Student: The target is a bacterial decarboxylase: MPYYVFKITQPNPMIKNLDMQQACEAYPEARELARSLRAQQEPGDKAIVKIVFAASLLEAEENLHETREKPILMEWEK

The starting nanobody, numbered sequentially along its chain, is: QVQLQESGGGLVQAGGSLRLSCAVSGSGFSSLNFDWYRQAPGKQRELVASLYSDGRTEYADSVKGRFTITRDNAKNTVYLQMNSLKPEDTAVYYCHADRLTPLPGGVEDDYWGQGTQVTVSS

In silico complex, binder last:
């Protein structure tokens, strides 16, 4: 069951872009990639990096479209 | 739910010291991994220090020997002790936390603080 690393952008409230970066077999590998991606963000880059533990890419994408994004968006949108 | 609040930033002269605090509310403090990031105006975000839930630490080369990340489990607080500060250390410093593993079908729970400004004058 892989750990999927995504880069997520939302240029407006109606569009969410899910950009799968890598499927990792282990959490430490996925975490290191996520940390690297977050550490390379330019000023004004609002992309959110998330790790999803799911049985398939489709399941991962479905889970990222759920409403759990509000706390993260509020923190980044300040 | 976990919330992070940074404090301890300010203005300091080069060669001085500051200690940043990241107060953690909510459950599961001991299961979290912590990072300090910093971002200066017009520059990429930089990973400064990490403290893993198992106690391991890592530092960016630019701060090794000067900065120390620690935690106090009784106070649910993570610290960044910054010594021998340089003007190049001027930035907004952010506390970040994540959990070791999500449940099957879960999205990673990761959390950010609001940031605290550190300004080092020459």
């Amino acid at each position: 069951m892989p750990y999927y690393v995504f880069k997520i952008t939302q240029p407006n409230p109606m569009i969410k872009n899910l950009d799968m970066q890598q499927a990792c077999e282990a959490y430490p590998e996925a975490r290191e990639l996520a940390r690297s991606l977050r550490a390379q963000q330019e000023p004004g880059d609002k992309a959110i990096v998330k790790i999803v533990f799911a049985a398939s890419l489709l399941e991962a994408e479905e889970n990222l479209h759920e409403t759990r994004e509000k706390p993260i968006l509020m923190e980044w949108e300040k | 739910q976990v919330q992070l609040q940074e404090s301890g930033g300010g203005l300091v002269q080069a060669g001085g010291s500051l200690r940043l605090s990241c107060a953690v509310s909510g459950s599961g403090f001991s299961s979290l991994n912590f990072d300090w990031y910093r971002q200066a105006p017009g520059k990429q975000r930089e990973l400064v220090a990490s403290l893993y839930s198992d106690g391991r630490t890592e530092y960016a080369d630019s701060v090794k020997g000067r900065f120390t990340i620690t935690r106090d489990n009784a106070k649910n607080t993570v610290y960044l002790q910054m010594n021998s500060l340089k003007p190049e250390d001027t930035a907004v410093y952010y506390c970040h936390a994540d959990r070791l593993t999500p449940l099957p079908g879960g999205v990673e729970d990761d959390y950010w603080g609001q940031g605290t400004q550190v300004t080092v004058s020459s």

Tutor: All structures and binding changes here come from a computer model's assessment of each variant's interface, not from measurements.

Student: What does tryptophan in place of the nanobody's Asp98 do?

Tutor: Predicted binding is essentially unchanged. This CDR3 aspartate hydrogen-bonds to target Tyr27 and forms a salt bridge with target Arg31. Tryptophan keeps only the packing against Arg31, so those polar contacts seem dispensable. The starting design remains the current lead.

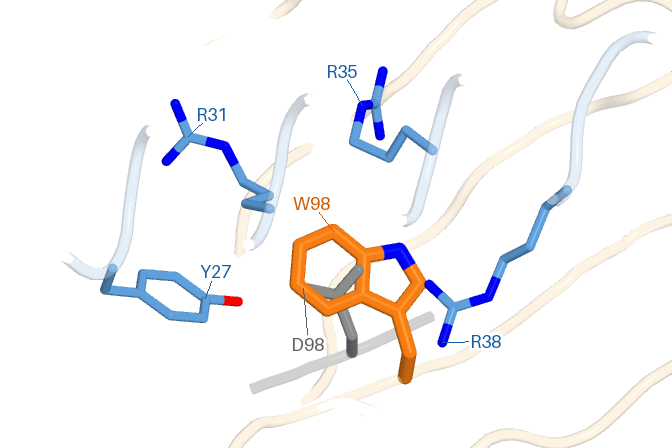
Tryptophan in place of Asp98 near target Tyr27, Arg31, Arg35 and Arg38, with the old side chain gray, the new one orange and target residues blue. The close-ups each come from a single predicted structure, whose polar contacts are dashed; a bond that most other predictions lack is treated as absent in the text.

Student: And isoleucine in place of Arg99, with threonine in place of Gly105?

Tutor: There is no appreciable predicted change, so neither is kept. Arg99 only grazes target Tyr27, while Gly105's backbone hydrogen-bonds to target Phe53 and Asn63. The variant's pose is too uncertain to say whether those bonds survive.

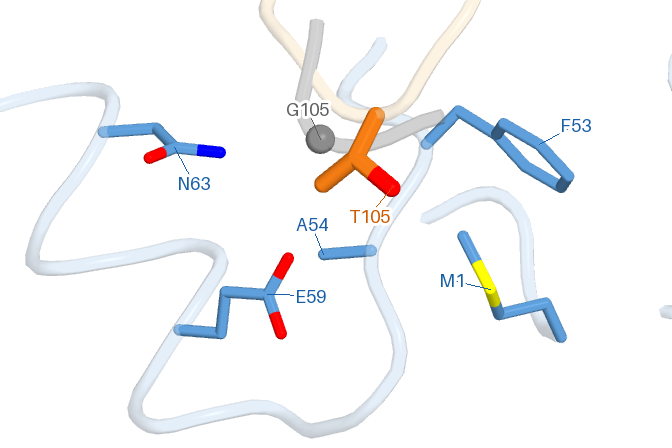
Threonine in place of Gly105, near target Phe53, Glu59 and Asn63.

Student: What about leucine in place of Asp98, tyrosine in place of Pro104, serine in place of Gly105 and glycine in place of Asp110?

Tutor: Predicted binding is reduced. In the current lead, Pro104 rests on target Met1, and Asp110 forms salt bridges with target Arg38 and Lys50. Losing that charge may hurt, but with no reliable pose and several mutations, the cause stays open.

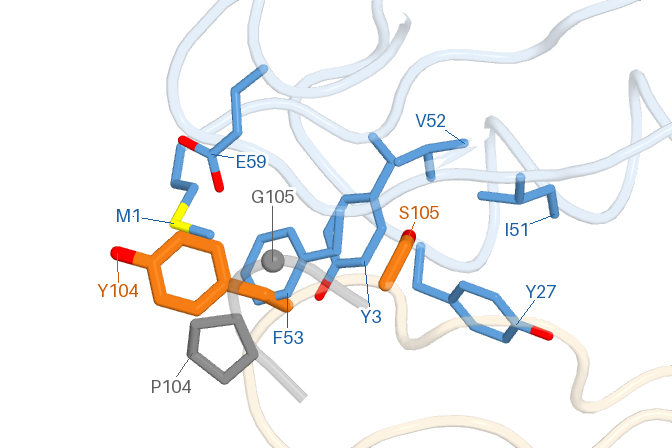
Serine in place of Gly105 and tyrosine in place of Pro104, overlaid on the earlier pose near target Met1 and Phe53.

Student: How does glutamate in place of Tyr52 fare?

Tutor: It brings a predicted gain and becomes the current lead. The CDR2 tyrosine hydrogen-bonds to target Glu32 and Arg35, whereas glutamate forms salt bridges with target Arg31 and Arg35. A negative charge apparently suits these helical arginines.

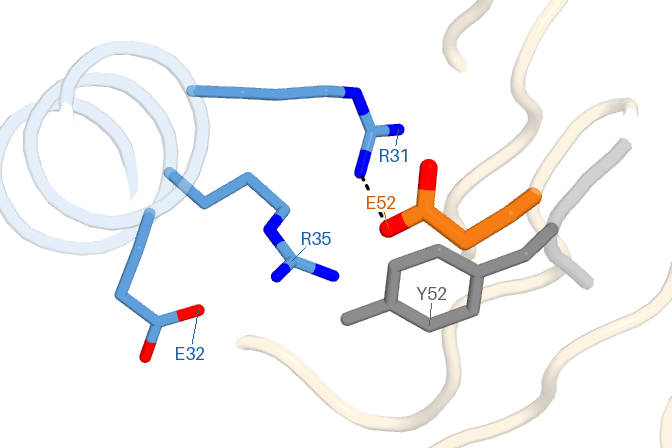
Glutamate in place of Tyr52, beside target Arg31, Glu32 and Arg35.

Student: Suppose we have tryptophan in place of both Asp35 and Ser50, tyrosine in place of Glu52 and threonine in place of Asp110?

Tutor: The predicted loss is large. The three acids pair with target Arg31, Arg35, Arg38 and Lys50, and the nanobody's Ser50 hydrogen-bonds to target Arg35. No dependable pose emerges, but trading those charges away while adding bulk probably spoils the match.

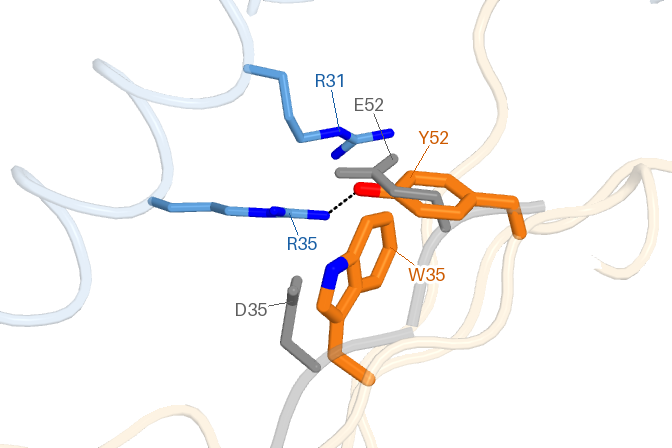
Tryptophan in place of Asp35 and tyrosine in place of Glu52, near target Arg31 and Arg35.

Student: And tyrosine in place of His96, with tryptophan in place of Asp110?

Tutor: Predicted binding falls. His96 lies against target Arg38, which Asp110 also engages. Large, neutral rings may suit that arginine poorly, though their placement is uncertain.

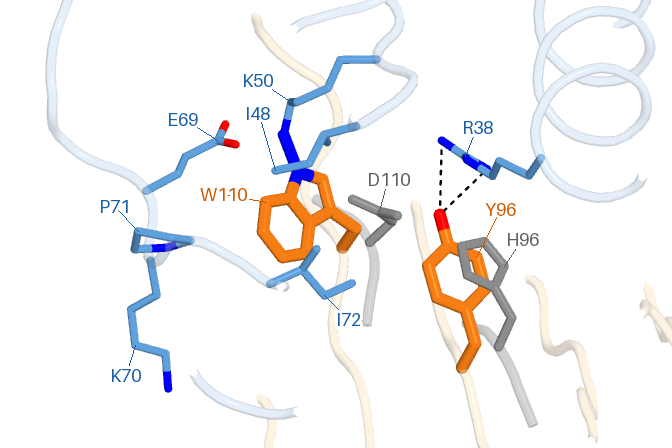
Tyrosine in place of His96 and tryptophan in place of Asp110, near target Arg38 and Lys50.

Student: What happens with arginine in place of Asp35 and proline in place of Leu100?

Tutor: Predicted binding is sharply reduced. Asp35 pairs with target Arg31, and Leu100 nestles against target Tyr3 and Tyr27. Arginine could be repelled and proline could distort the loop, but there is no trustworthy pose to check.

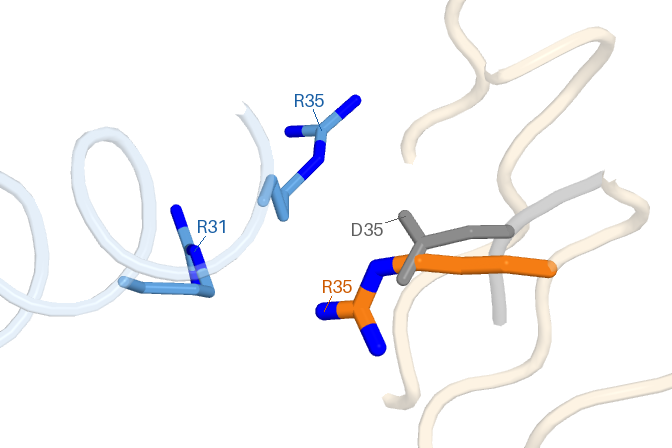
Arginine in place of Asp35, near target Arg31 and Arg35.

Student: How about serine in place of Asp98 and threonine in place of Leu103?

Tutor: Predicted binding improves, and both join the current lead. Serine gives up the bonds to target Tyr27 and Arg31, while position 103 merely brushes target Phe53 either way. The nanobody's Gln44 gains a hydrogen bond to the backbone of target Gln40, but the contacts neither clearly explain the gain nor single out one mutation.

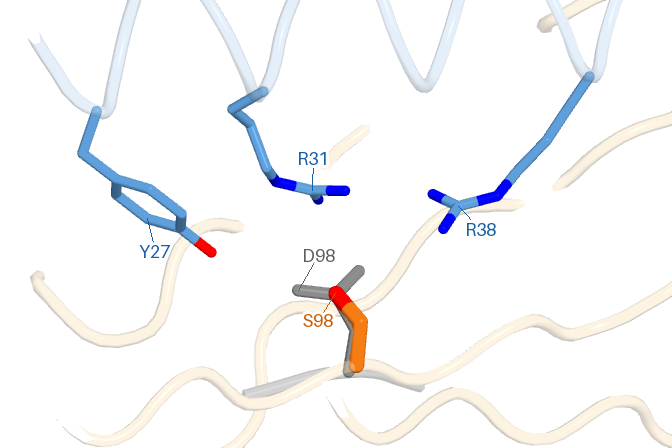
Serine in place of Asp98, near target Tyr27, Arg31 and Arg38.

Student: What does isoleucine in place of Val107 do?

Tutor: It leaves predicted binding about level, so valine stays. Both side chains sit against target Val52, Asn63 and Leu64, and the extra carbon finds no new partner.

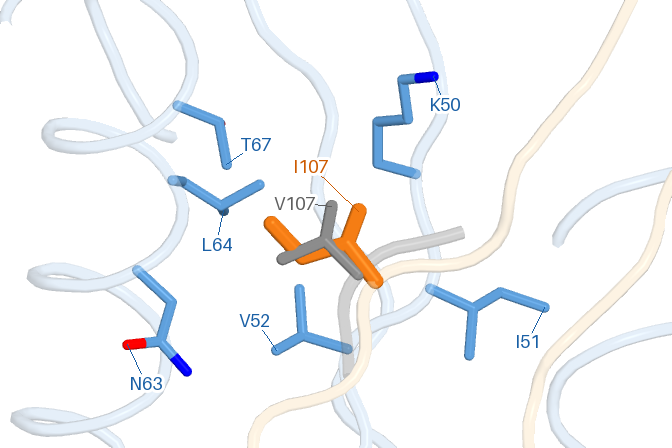
Isoleucine in place of Val107, near target Val52, Asn63 and Leu64.

Student: And tyrosine in place of Val107?

Tutor: That is a predicted loss. Tyrosine still touches target Val52 but trades Asn63 and Leu64 for Lys50 and Arg68. The nanobody's Glu108 also loses hydrogen bonds to target Lys50 and Ile51. The ring may be too large for this spot.

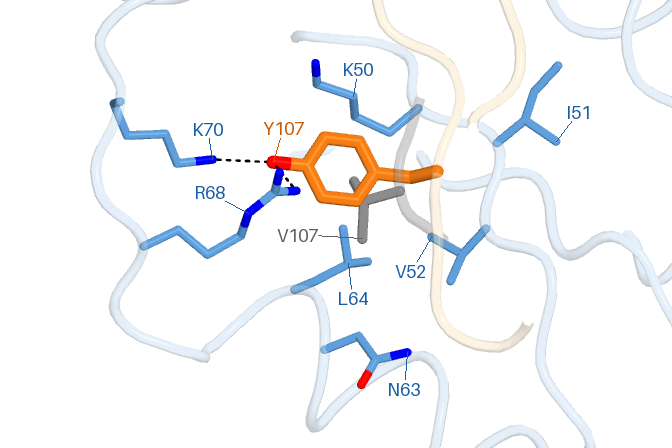
Tyrosine in place of Val107, near target Lys50, Val52, Leu64 and Arg68.

Student: What about tyrosine in place of Leu32?

Tutor: Predicted binding is improved, making this the current lead. Neither residue at this CDR1 position steadily contacts the target. The nanobody's Leu100 newly reaches target Ile51, so the effect may be indirect.

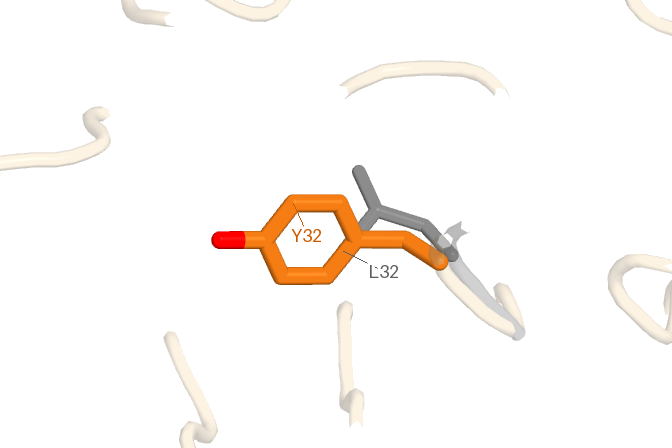
Tyrosine in place of Leu32, with no target residue close enough to draw.

Student: And phenylalanine in place of Leu100?

Tutor: This round gives a predicted loss. The ring keeps target Tyr3 and Tyr27 but exchanges Ile51 for Phe53. Nearby, Val107 loses contact with target Asn63, and Glu108 loses a hydrogen bond to target Ile51, suggesting a less comfortably seated loop.

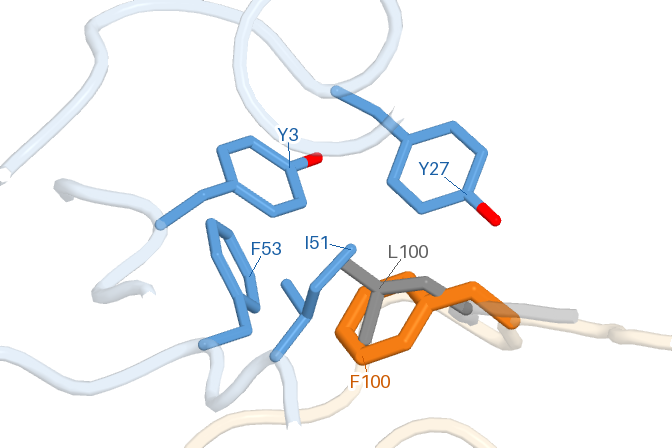
Phenylalanine in place of Leu100, near target Tyr3, Tyr27, Ile51 and Phe53.

Student: What if phenylalanine in place of Leu100 comes with aspartate in place of Thr101, glycine in place of Pro102 and isoleucine in place of Val107?

Tutor: Together they improve predicted binding, and all enter the current lead. Phe100 again meets target Tyr3, Tyr27 and Phe53, while Ile107 holds target Val52 and Leu64 and exchanges Asn63 for Lys50. Positions 101 and 102 have little or no target contact, before or after. They may let the loop accommodate the larger side chains, but this round cannot apportion credit.

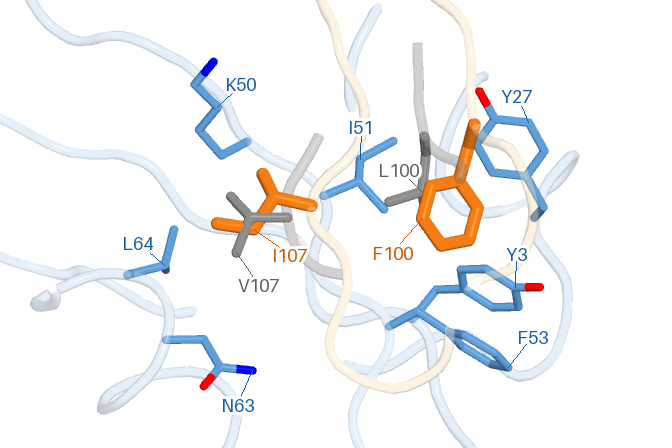
Phenylalanine in place of Leu100 and isoleucine in place of Val107, near target Tyr3, Tyr27, Lys50, Phe53 and Leu64.

Student: Then what does valine in place of Ile107 do?

Tutor: Predicted binding is reduced. Valine retains target Val52 and Leu64 but loses Lys50. Isoleucine made no difference earlier, so its value appears to depend on the surrounding sequence.

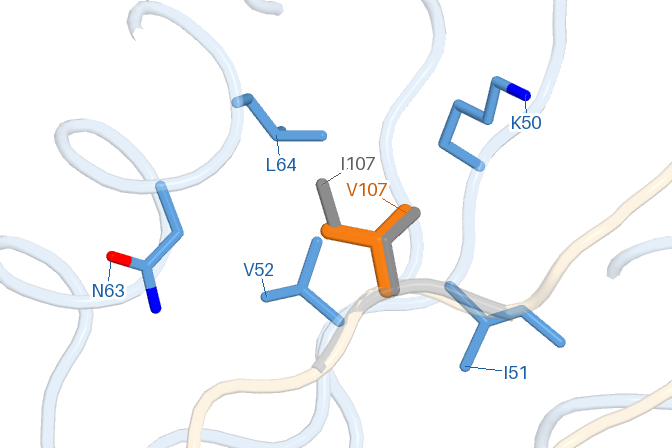
Valine in place of Ile107, near target Lys50, Val52 and Leu64.

Student: How about serine in place of Phe34?

Tutor: Predicted binding holds steady, and the current lead stands. Neither side chain makes lasting contact with the target.

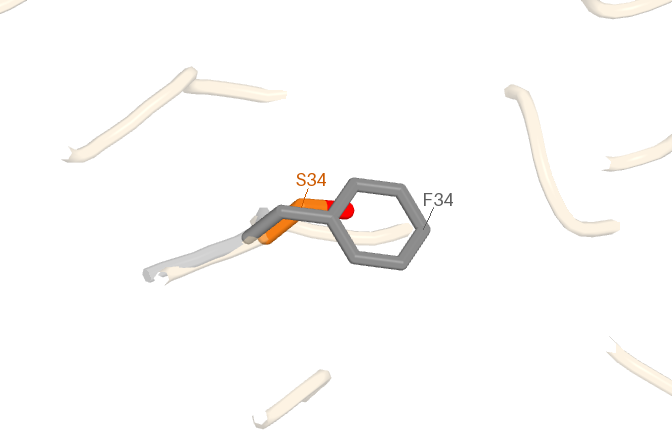
Serine in place of Phe34, with no target residue near enough to show.

Student: And isoleucine in place of both Arg99 and Asp110, serine in place of Gly105 and phenylalanine in place of Ile107?

Tutor: A large predicted loss follows. Position 99 hardly participates, and Ser105 keeps the backbone bonds while adding a hydrogen bond to target Glu59. However, Phe107 trades target Lys50 and Leu64 for Thr67, and Ile110 touches target Ile48 instead of pairing with Arg38 and Lys50. Those two mutations are the likelier causes.

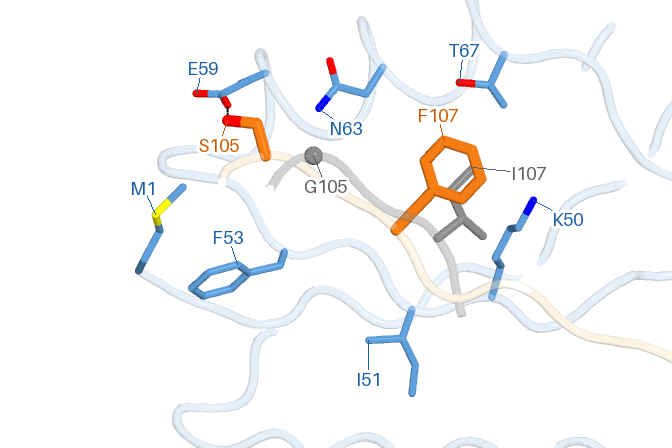
Phenylalanine in place of Ile107 and serine in place of Gly105, near target Lys50, Phe53, Glu59 and Thr67.

Student: What about valine in place of Thr103 and tyrosine in place of Asp110?

Tutor: Predicted binding drops steeply. Position 103 still only skims target Phe53. Tyr110 leans on target Ile48 and Lys50 but cannot form aspartate's salt bridges, which again points toward the missing charge.

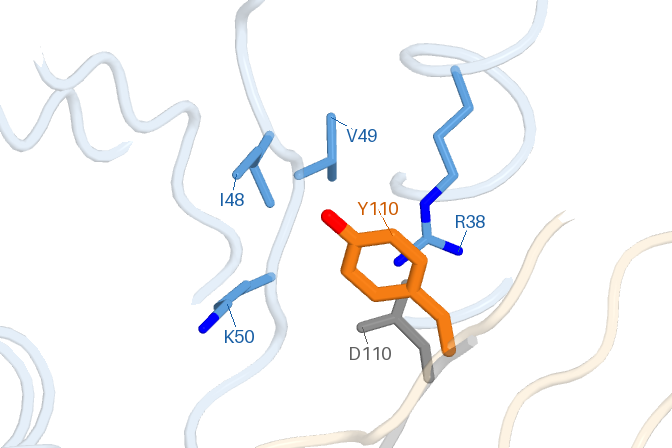
Tyrosine in place of Asp110, near target Arg38, Ile48 and Lys50.

Student: Suppose we have leucine in place of Asp35, Phe100 and Ile107, plus aspartate in place of Thr103?

Tutor: Predicted binding is greatly reduced. Leu35 stays against target Arg35 without the salt bridge, Leu100 exchanges target Phe53 for Ile51, and Leu107 loses target Lys50. Position 103 remains peripheral. The lost charge and altered packing may both contribute.

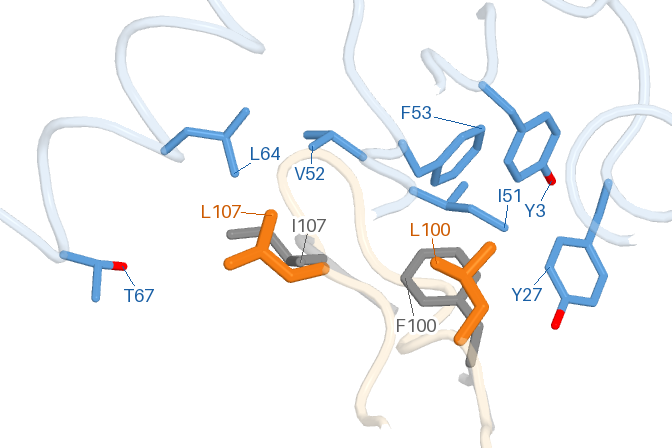
Leucine in place of Phe100 and Ile107, near target Tyr3, Tyr27, Val52 and Leu64.

Student: And arginine in place of Ser30, with serine in place of Phe34?

Tutor: Predicted binding is much the same, so neither is adopted. Both positions lack stable target contacts, before and after.

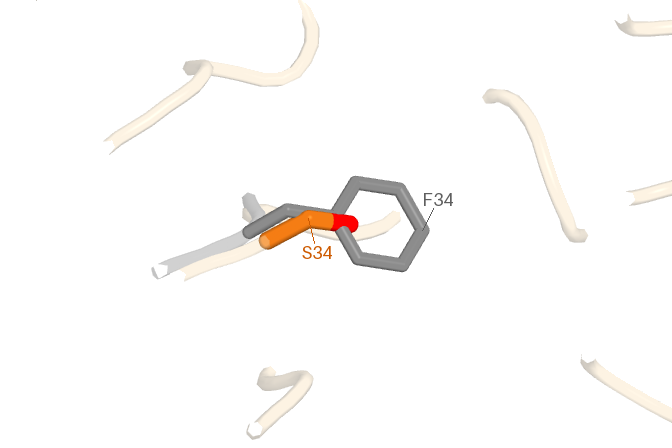
Serine in place of Phe34, with no target residue within drawing range.

Student: Which design comes out best overall?

Tutor: The current lead, whose predicted binding is far better than the starting design's and whose interface is confidently modelled. It carries Tyr32, Glu52, Ser98, Phe100, Asp101, Gly102, Thr103 and Ile107: QVQLQESGGGLVQAGGSLRLSCAVSGSGFSSYNFDWYRQAPGKQRELVASLESDGRTEYADSVKGRFTITRDNAKNTVYLQMNSLKPEDTAVYYCHASRFDGTPGGIEDDYWGQGTQVTVSS

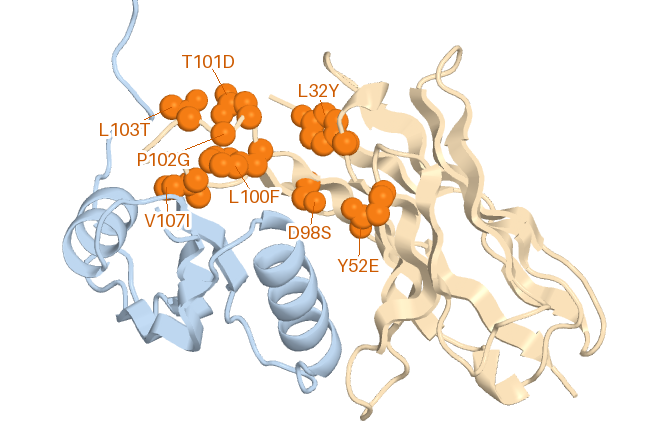
The final complex, with the target pale blue, the nanobody pale orange and side chains that differ from the start as orange spheres.

Student: So what does this target want from a binder?

Tutor: The predictions favor acids facing its basic residues: Asp35 and Glu52 by target Arg31 and Arg35, Glu108 by target Arg38, and Asp110 by target Arg38 and Lys50. Every round that replaces Asp35 or Asp110 gives a predicted loss, although neither is changed alone.

They also favor a CDR3 that lies along the target's strand, with Gly105, Gly106 and Glu108 bonding backbone to backbone with target Phe53 and Ile51. Position 107 suits a branched aliphatic side chain against target Val52 and Leu64, preferably isoleucine in the final loop. Position 100 suits a hydrophobic one against target Tyr3 and Tyr27, though phenylalanine is favored only alongside other loop mutations. Framework Tyr37, Gln44 and Arg45 extend the interface over target Arg38 to Glu42, and the nanobody's Tyr32 seems to help indirectly.

The predictions argue against an aromatic ring at 107, and against giving up the acids at 35 and 110 for neutral or positive side chains.